Q: The target is the DprA winged helix domain-containing protein from the Terrabacteria group.

Target sequence: MYIMLTKCEFGWTEDEMKRVKEDWRAGVPIEETAAALERPALEVFLLIVDLCERGILKERKGSIYGDKAKCG

Starting antibody Fv: VH: EVKLQQSGAELVKPGASVKLSCTASGFTLTNINIHWVKQRPGQGLEWIGRIFTAYGDIKYDPKFQGKATITVDMYSNIAYLRLTSLTSEDTAVYYCGRWVQLGTGNLWGAGTTVTVSS VL: DIELTQSPSSVPVTLGESVSISCRSSTSLQYSPSYNLLYWFLQRPGQSPQLLIYYASNRASGVSDRFSGSGSGTDFTLRISRVEAGDFGVYYCLQDRGLPLTFGSGTKLEIK

A: Every structure and binding outcome here is computed, and none is measured.

Q: Numbering each chain sequentially, the first design is heavy-chain N33D/F52S. N33 hydrogen-bonds to target E38 and the A35 backbone, while F52 rests on target A34, A35 and E38. Is this pair bad news for binding?

A: Yes, predicted binding suffers, so the start remains the template. No reliable pose emerges. Losing the ring or placing an acid near target E38 could each be responsible.

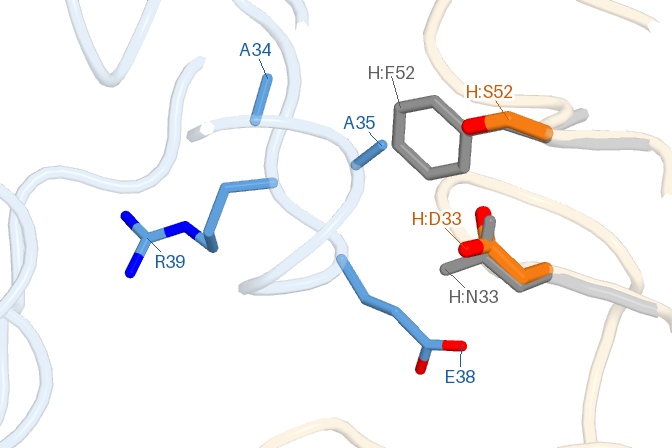
Heavy-chain N33D/F52S overlaid on the template's pose near target A34, A35 and E38, with old side chains gray, new ones orange and target residues blue. Only one of the repeated predictions is pictured each time, with dashes for its possible hydrogen bonds; the text goes by what most predictions agree on, which may be fewer bonds.

Q: Heavy-chain R98 forms a salt bridge with target E38. What happens to affinity with R98Y?

A: Predicted affinity falls. The new geometry is uncertain, but tyrosine lacks the positive charge that pairs with glutamate, which probably explains the loss.

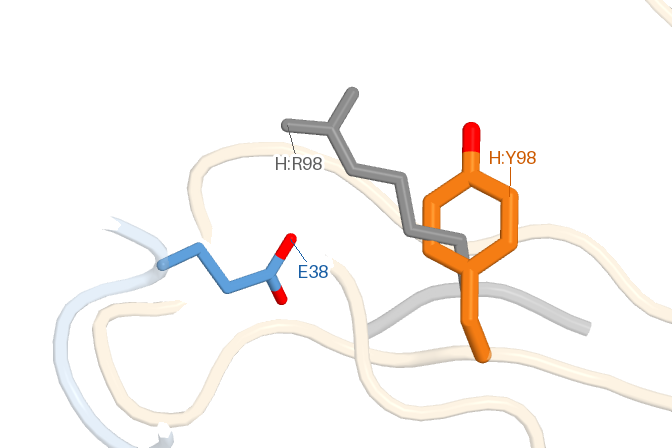
Heavy-chain R98Y beside target E38.

Q: Heavy-chain N31 touches target P40, light-chain Y31 contacts target R19 and D23, and light-chain Y55 hydrogen-bonds to that R19. Does heavy-chain N31D with light-chain Y31R/Y55F give better affinity than the template?

A: No, poorer predicted affinity, with no dependable pose. Phenylalanine lacks the bonding hydroxyl and arginine might repel target R19, though no swap can be singled out.

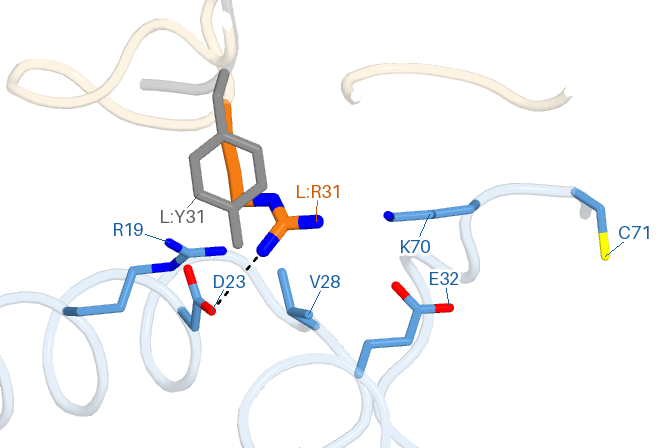
Light-chain Y31R near target R19, D23, V28 and E32.

Q: Light-chain Y35 only grazes target K18 and E22. Real talk, is Y35R bad news for binding?

A: No, the prediction is neutral, and the template stays. The arginine forms salt bridges with target D15 and E22 but also lies against positive K18, so repulsion may offset the attraction.

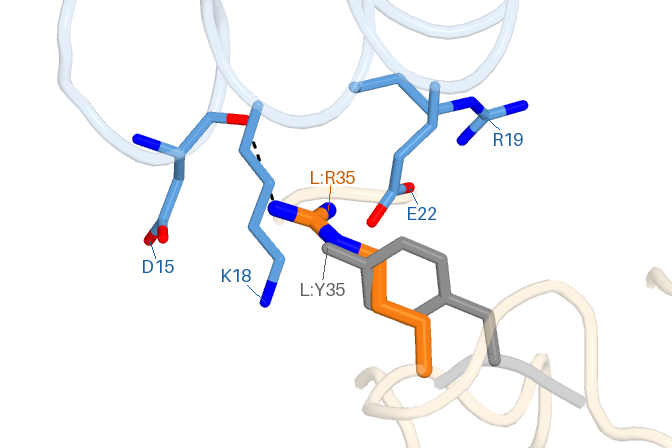
Light-chain Y35R among target D15, K18, R19 and E22.

Q: Heavy-chain R50 brushes target A35, and light-chain R97 brushes target K70. What happens to affinity with heavy-chain R50Y and light-chain R97K?

A: Computed affinity falls, and the complex cannot be placed with confidence. Such faint original contacts do not explain the drop.

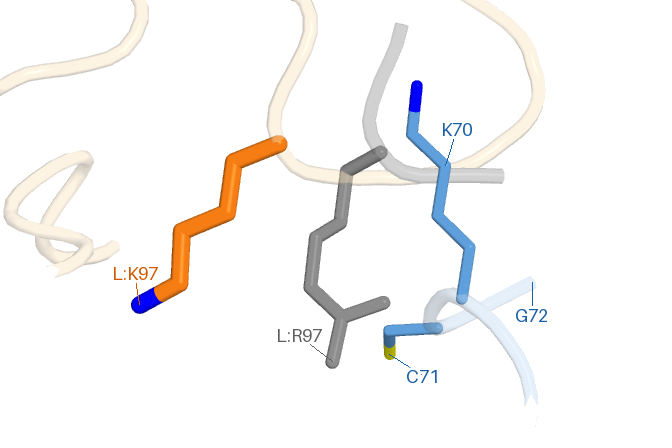
Light-chain R97K near target K70, C71 and G72.

Q: Heavy-chain F52 covers target A34, A35 and E38, heavy-chain T53 has no lasting contact, and heavy-chain L102 meets target E16 and L37. Does F52S/T53L/L102Y improve on the template's affinity?

A: No, predicted affinity is poorer, and the pose is unresolved. F52S again removes the ring, making it a plausible suspect, but the other swaps may contribute.

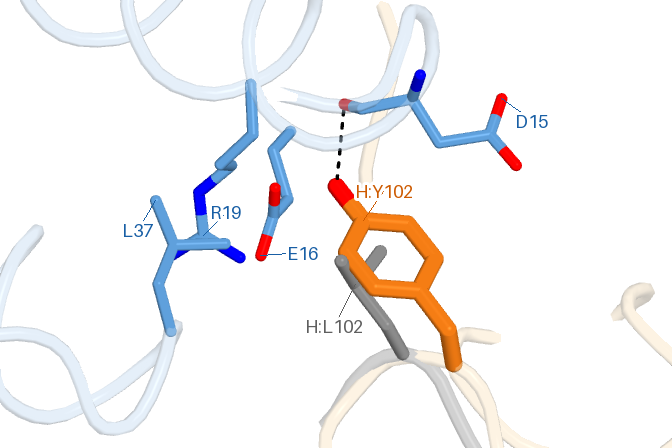
Heavy-chain L102Y near target D15, E16, R19 and L37.

Q: Heavy-chain F52N changes only that ring over target A34, A35 and E38. Is it bad news for binding?

A: Yes, modelled binding suffers. There is no trustworthy pose, but a small polar amide probably cannot cover the alanine methyl groups as a broad hydrophobic ring does.

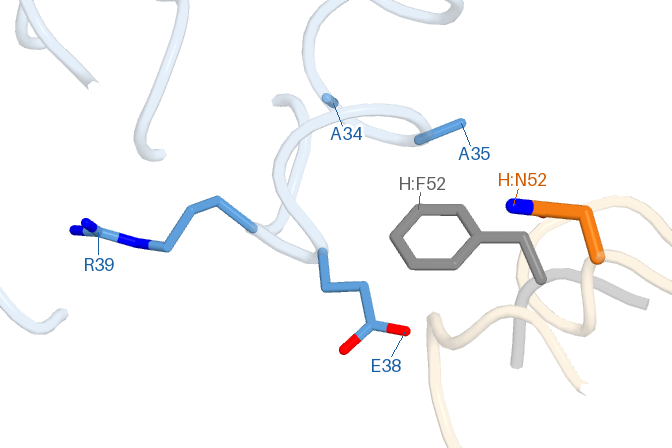
Heavy-chain F52N beside target A34, A35 and E38.

Q: Light-chain S32 just reaches target E22. What happens to affinity when S32T is introduced?

A: Predicted affinity rises, and this becomes the template. Threonine hydrogen-bonds to target E22 and nestles against E22 and A26. Neighbouring light-chain Y31 trades target D23 for packing against V28 and hydrogen bonds to E32 and K68. The added methyl probably improves the fit to the helix while the hydroxyl remains available for bonding.

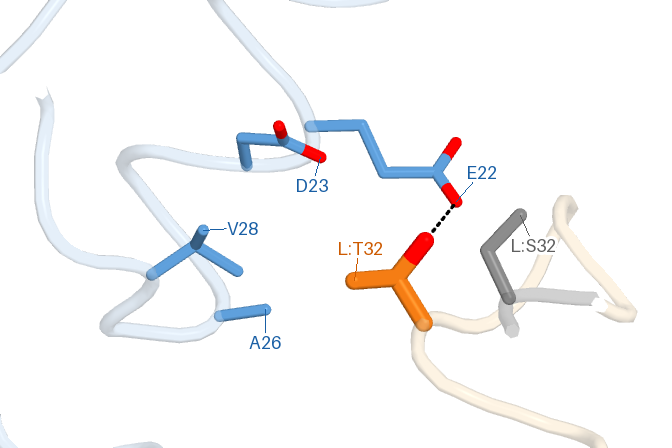
Light-chain S32T near target E22, D23, A26 and V28.

Q: Light-chain R97 now sits near target K68, another positive charge. Does R97Q give better affinity than the new template?

A: No, far poorer predicted affinity, with no settled pose. Removing a like charge looks helpful on paper, so this contact does not account for the result.

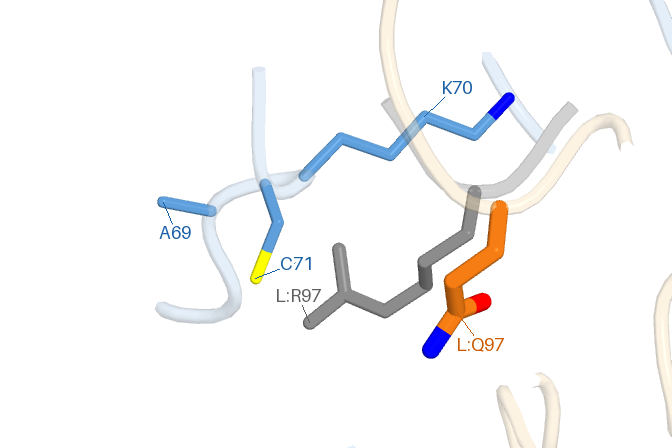
Light-chain R97Q near target A69, K70 and C71.

Q: Heavy-chain N31 touches target P40, light-chain T32 engages target E22 and A26, and light-chain Y35 now leans on target R19 and E22. Is heavy-chain N31V with light-chain T32L/Y35I bad news?

A: Yes, predicted binding suffers badly, and the arrangement is uncertain. All the swaps remove polar groups, including the hydroxyl bonded to target E22. That may suit this charged surface poorly, but their effects cannot be separated.

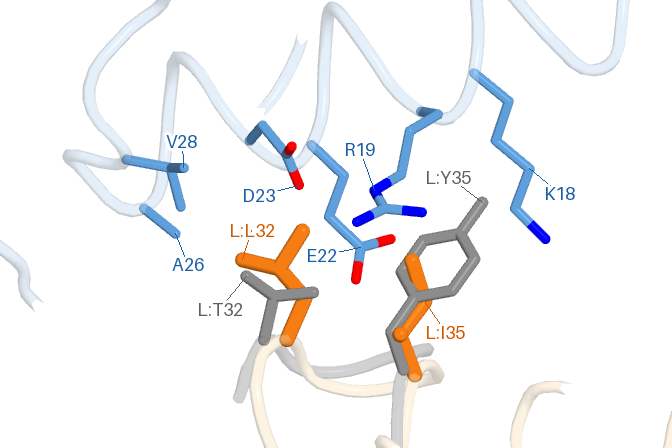
Light-chain T32L/Y35I overlaid on the template's pose near target R19, E22 and A26.

Q: Heavy-chain V100 touches target E38, heavy-chain L102 now touches target D15 and E16, and light-chain L99 shares a backbone hydrogen bond with target C71. What happens with heavy-chain V100S/L102I plus light-chain L99V?

A: Computed affinity rises, and all three swaps enter the template. The serine still touches target E38, the isoleucine meets target L37, and the valine keeps the backbone bond. Heavy-chain N33 and T104 gain hydrogen bonds to target E38. A more polar setting for that glutamate may help, though no swap is isolated.

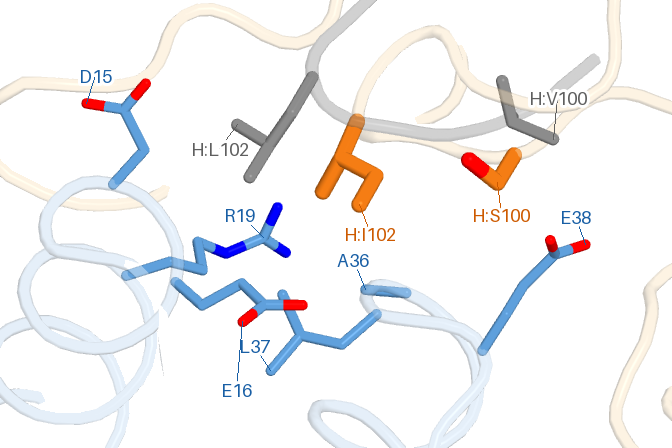
Heavy-chain V100S/L102I near target D15, E16, L37 and E38.

Q: Heavy-chain I102 rests on target L37, and light-chain G98 skims target K70 and C71. Does heavy-chain I102S with light-chain G98S beat the template's affinity?

A: Yes, predicted affinity is better, and both carry forward. Heavy-chain S102 still touches target L37 and bonds to the target A36 backbone through both its hydroxyl and its own backbone. Heavy-chain S100 also bonds there, while light-chain S98 only skims target C71. Small polar residues may let the heavy-chain loop approach the helix end, but either swap could supply the gain.

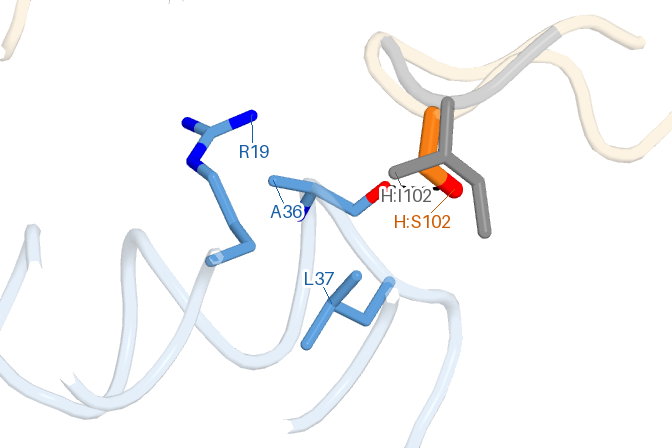
Heavy-chain I102S beside target R19, A36 and L37.

Q: Heavy-chain N31 lies against target P40. Real talk, is N31I bad news for binding?

A: Yes, predicted binding suffers greatly, and no reliable pose appears. The proline contact alone does not explain it; perhaps the loop needs asparagine's shape or polarity.

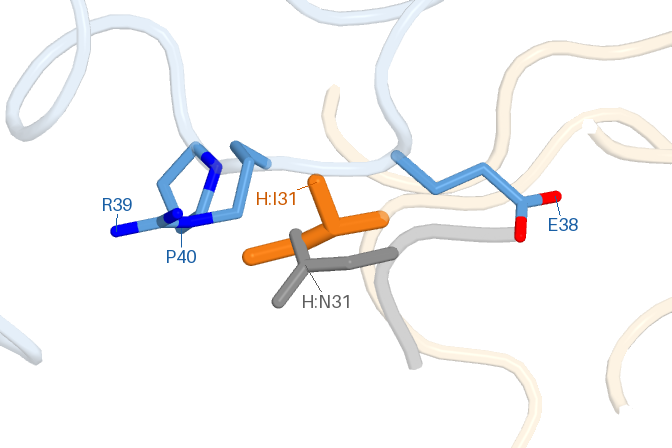
Heavy-chain N31I overlaid on the template's pose near target E38, R39 and P40.

Q: Light-chain S98 has only a glancing contact with target C71. What happens to affinity when S98G restores glycine?

A: Modelled affinity falls. The glancing contact remains, but heavy-chain N33 loses a hydrogen bond to target E38, and heavy-chain S100 and S102 lose bonds to target A36. The light-chain serine therefore seems to help indirectly, perhaps by being less flexible than glycine.

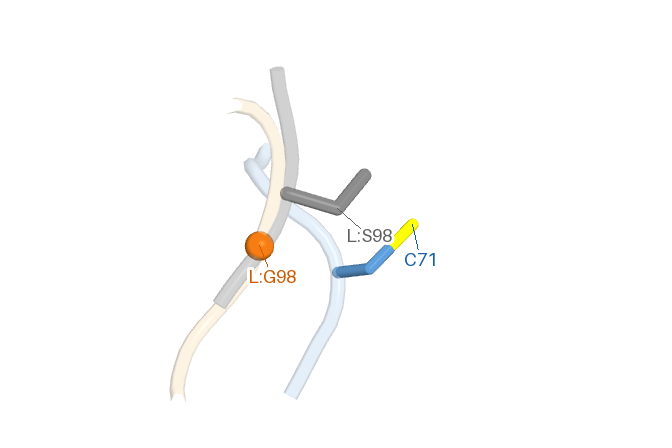
Light-chain S98G beside target C71.

Q: Heavy-chain R50 grazes target A35, heavy-chain S102 holds target A36 and L37, and light-chain Y31 contacts target V28, E32 and K68. Does heavy-chain R50S/S102F with light-chain Y31K give better affinity than the template?

A: No, far poorer predicted affinity, without a credible pose. Phenylalanine may crowd the helix end, and lysine may repel target K68, but the blame cannot be divided.

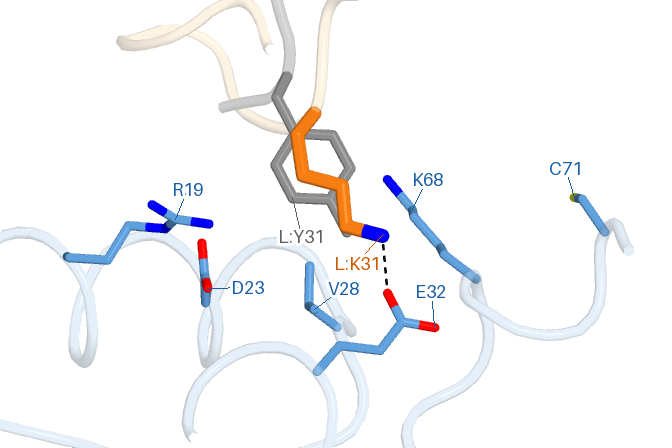
Light-chain Y31K near target V28, E32 and K68.

Q: Heavy-chain Q101 hydrogen-bonds to target R19 and touches A36, while light-chain V99 now touches target G72. Is heavy-chain Q101T with light-chain V99I bad news?

A: Yes, binding is expected to suffer. The isoleucine contacts target K70 and C71, but the threonine finds no steady partner, and heavy-chain N33 and S100 lose contacts around target A36 and E38. Threonine may be too short to replace glutamine, although neither swap is isolated.

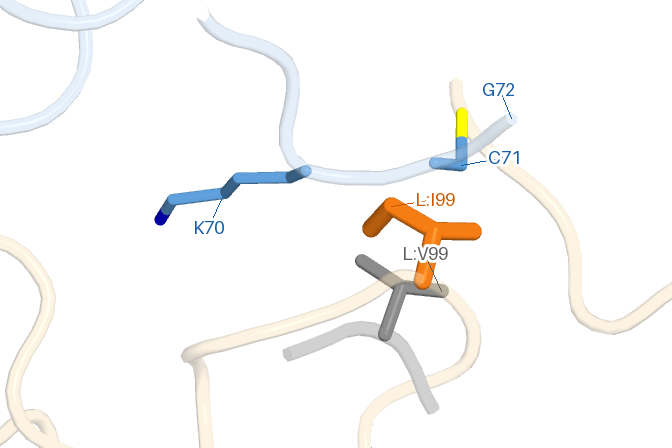
Light-chain V99I near target K70, C71 and G72.

Q: Heavy-chain F52 covers target A34, A35 and E38, and light-chain S34 hydrogen-bonds to target K18 and E22. What happens with heavy-chain F52M plus light-chain S34W?

A: Predicted affinity falls sharply, leaving the pose in doubt. Methionine lacks the flat ring, and tryptophan puts bulk where a small hydroxyl fits, so either could hurt.

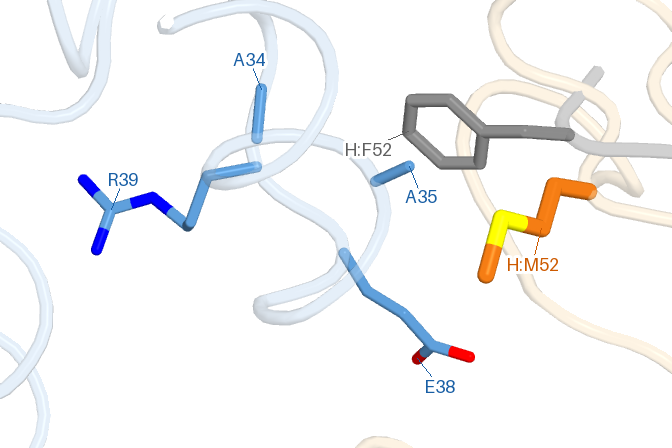
Heavy-chain F52M beside target A34, A35 and E38.

Q: Heavy-chain N31 touches target P40, heavy-chain S100 bonds to target A36 and touches E38, and light-chain V99 meets target G72. Does heavy-chain N31Y/S100T with light-chain V99L improve on the template's affinity?

A: No, computed affinity is poorer. The tyrosine still touches target P40, the threonine keeps target E38 but lacks the A36 bond, and the leucine has no stable contact. Heavy-chain S102 loses target L37, and heavy-chain T104 loses its bond to target E38. The extra methyl at heavy-chain position 100 may disturb this loop, though the other swaps could matter too.

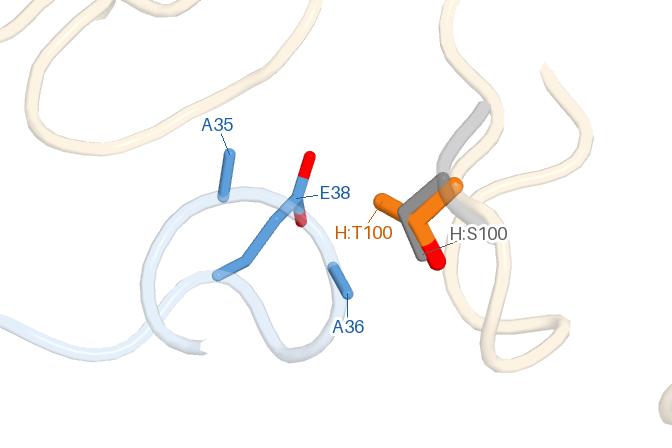
Heavy-chain S100T near target A35, A36 and E38.

Q: Which design ranks best overall?

A: The template carrying heavy-chain V100S/L102S and light-chain S32T/G98S/L99V. Its predicted binding is far better than the start's, and its interface is modelled with confidence.

Its sequence: VH: EVKLQQSGAELVKPGASVKLSCTASGFTLTNINIHWVKQRPGQGLEWIGRIFTAYGDIKYDPKFQGKATITVDMYSNIAYLRLTSLTSEDTAVYYCGRWSQSGTGNLWGAGTTVTVSS VL: DIELTQSPSSVPVTLGESVSISCRSSTSLQYTPSYNLLYWFLQRPGQSPQLLIYYASNRASGVSDRFSGSGSGTDFTLRISRVEAGDFGVYYCLQDRSVPLTFGSGTKLEIK

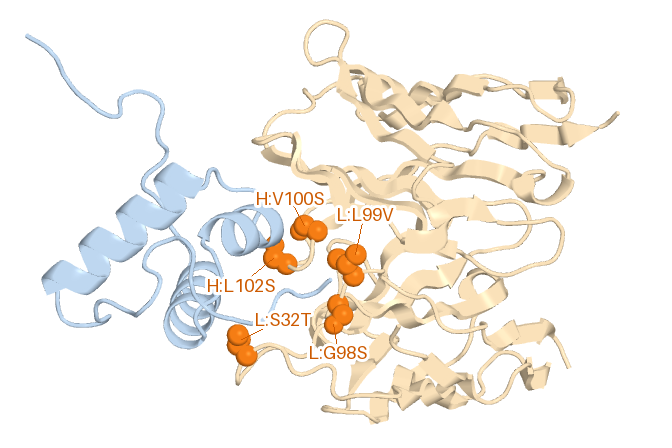
The whole final complex, with the target pale blue, the binder pale orange and side chains that differ from the start as orange spheres.

Q: What does this target want from a binder?

A: The predictions favor surrounding target E38 with a positive charge at heavy-chain R98 and hydrogen-bonding partners at heavy-chain N33 and T104. Nearby, they favor an aromatic ring at heavy-chain F52 over target A34 and A35, small hydroxyls at heavy-chain S100 and S102 for the target A36 backbone, and a long polar heavy-chain Q101 reaching target R19.

On the light chain, they favor T32 and S34 as small hydroxyl partners for target E22, and tyrosine at position 31 against target V28, E32 and K68. Several of these preferences rest on combined swaps and are less certain.

The predictions argue against removing the heavy-chain ring or salt bridge and, more tentatively, against enlarging the bonding serines. They also favor keeping heavy-chain N31 and light-chain R97 and S98, which matter more than their modest contacts suggest.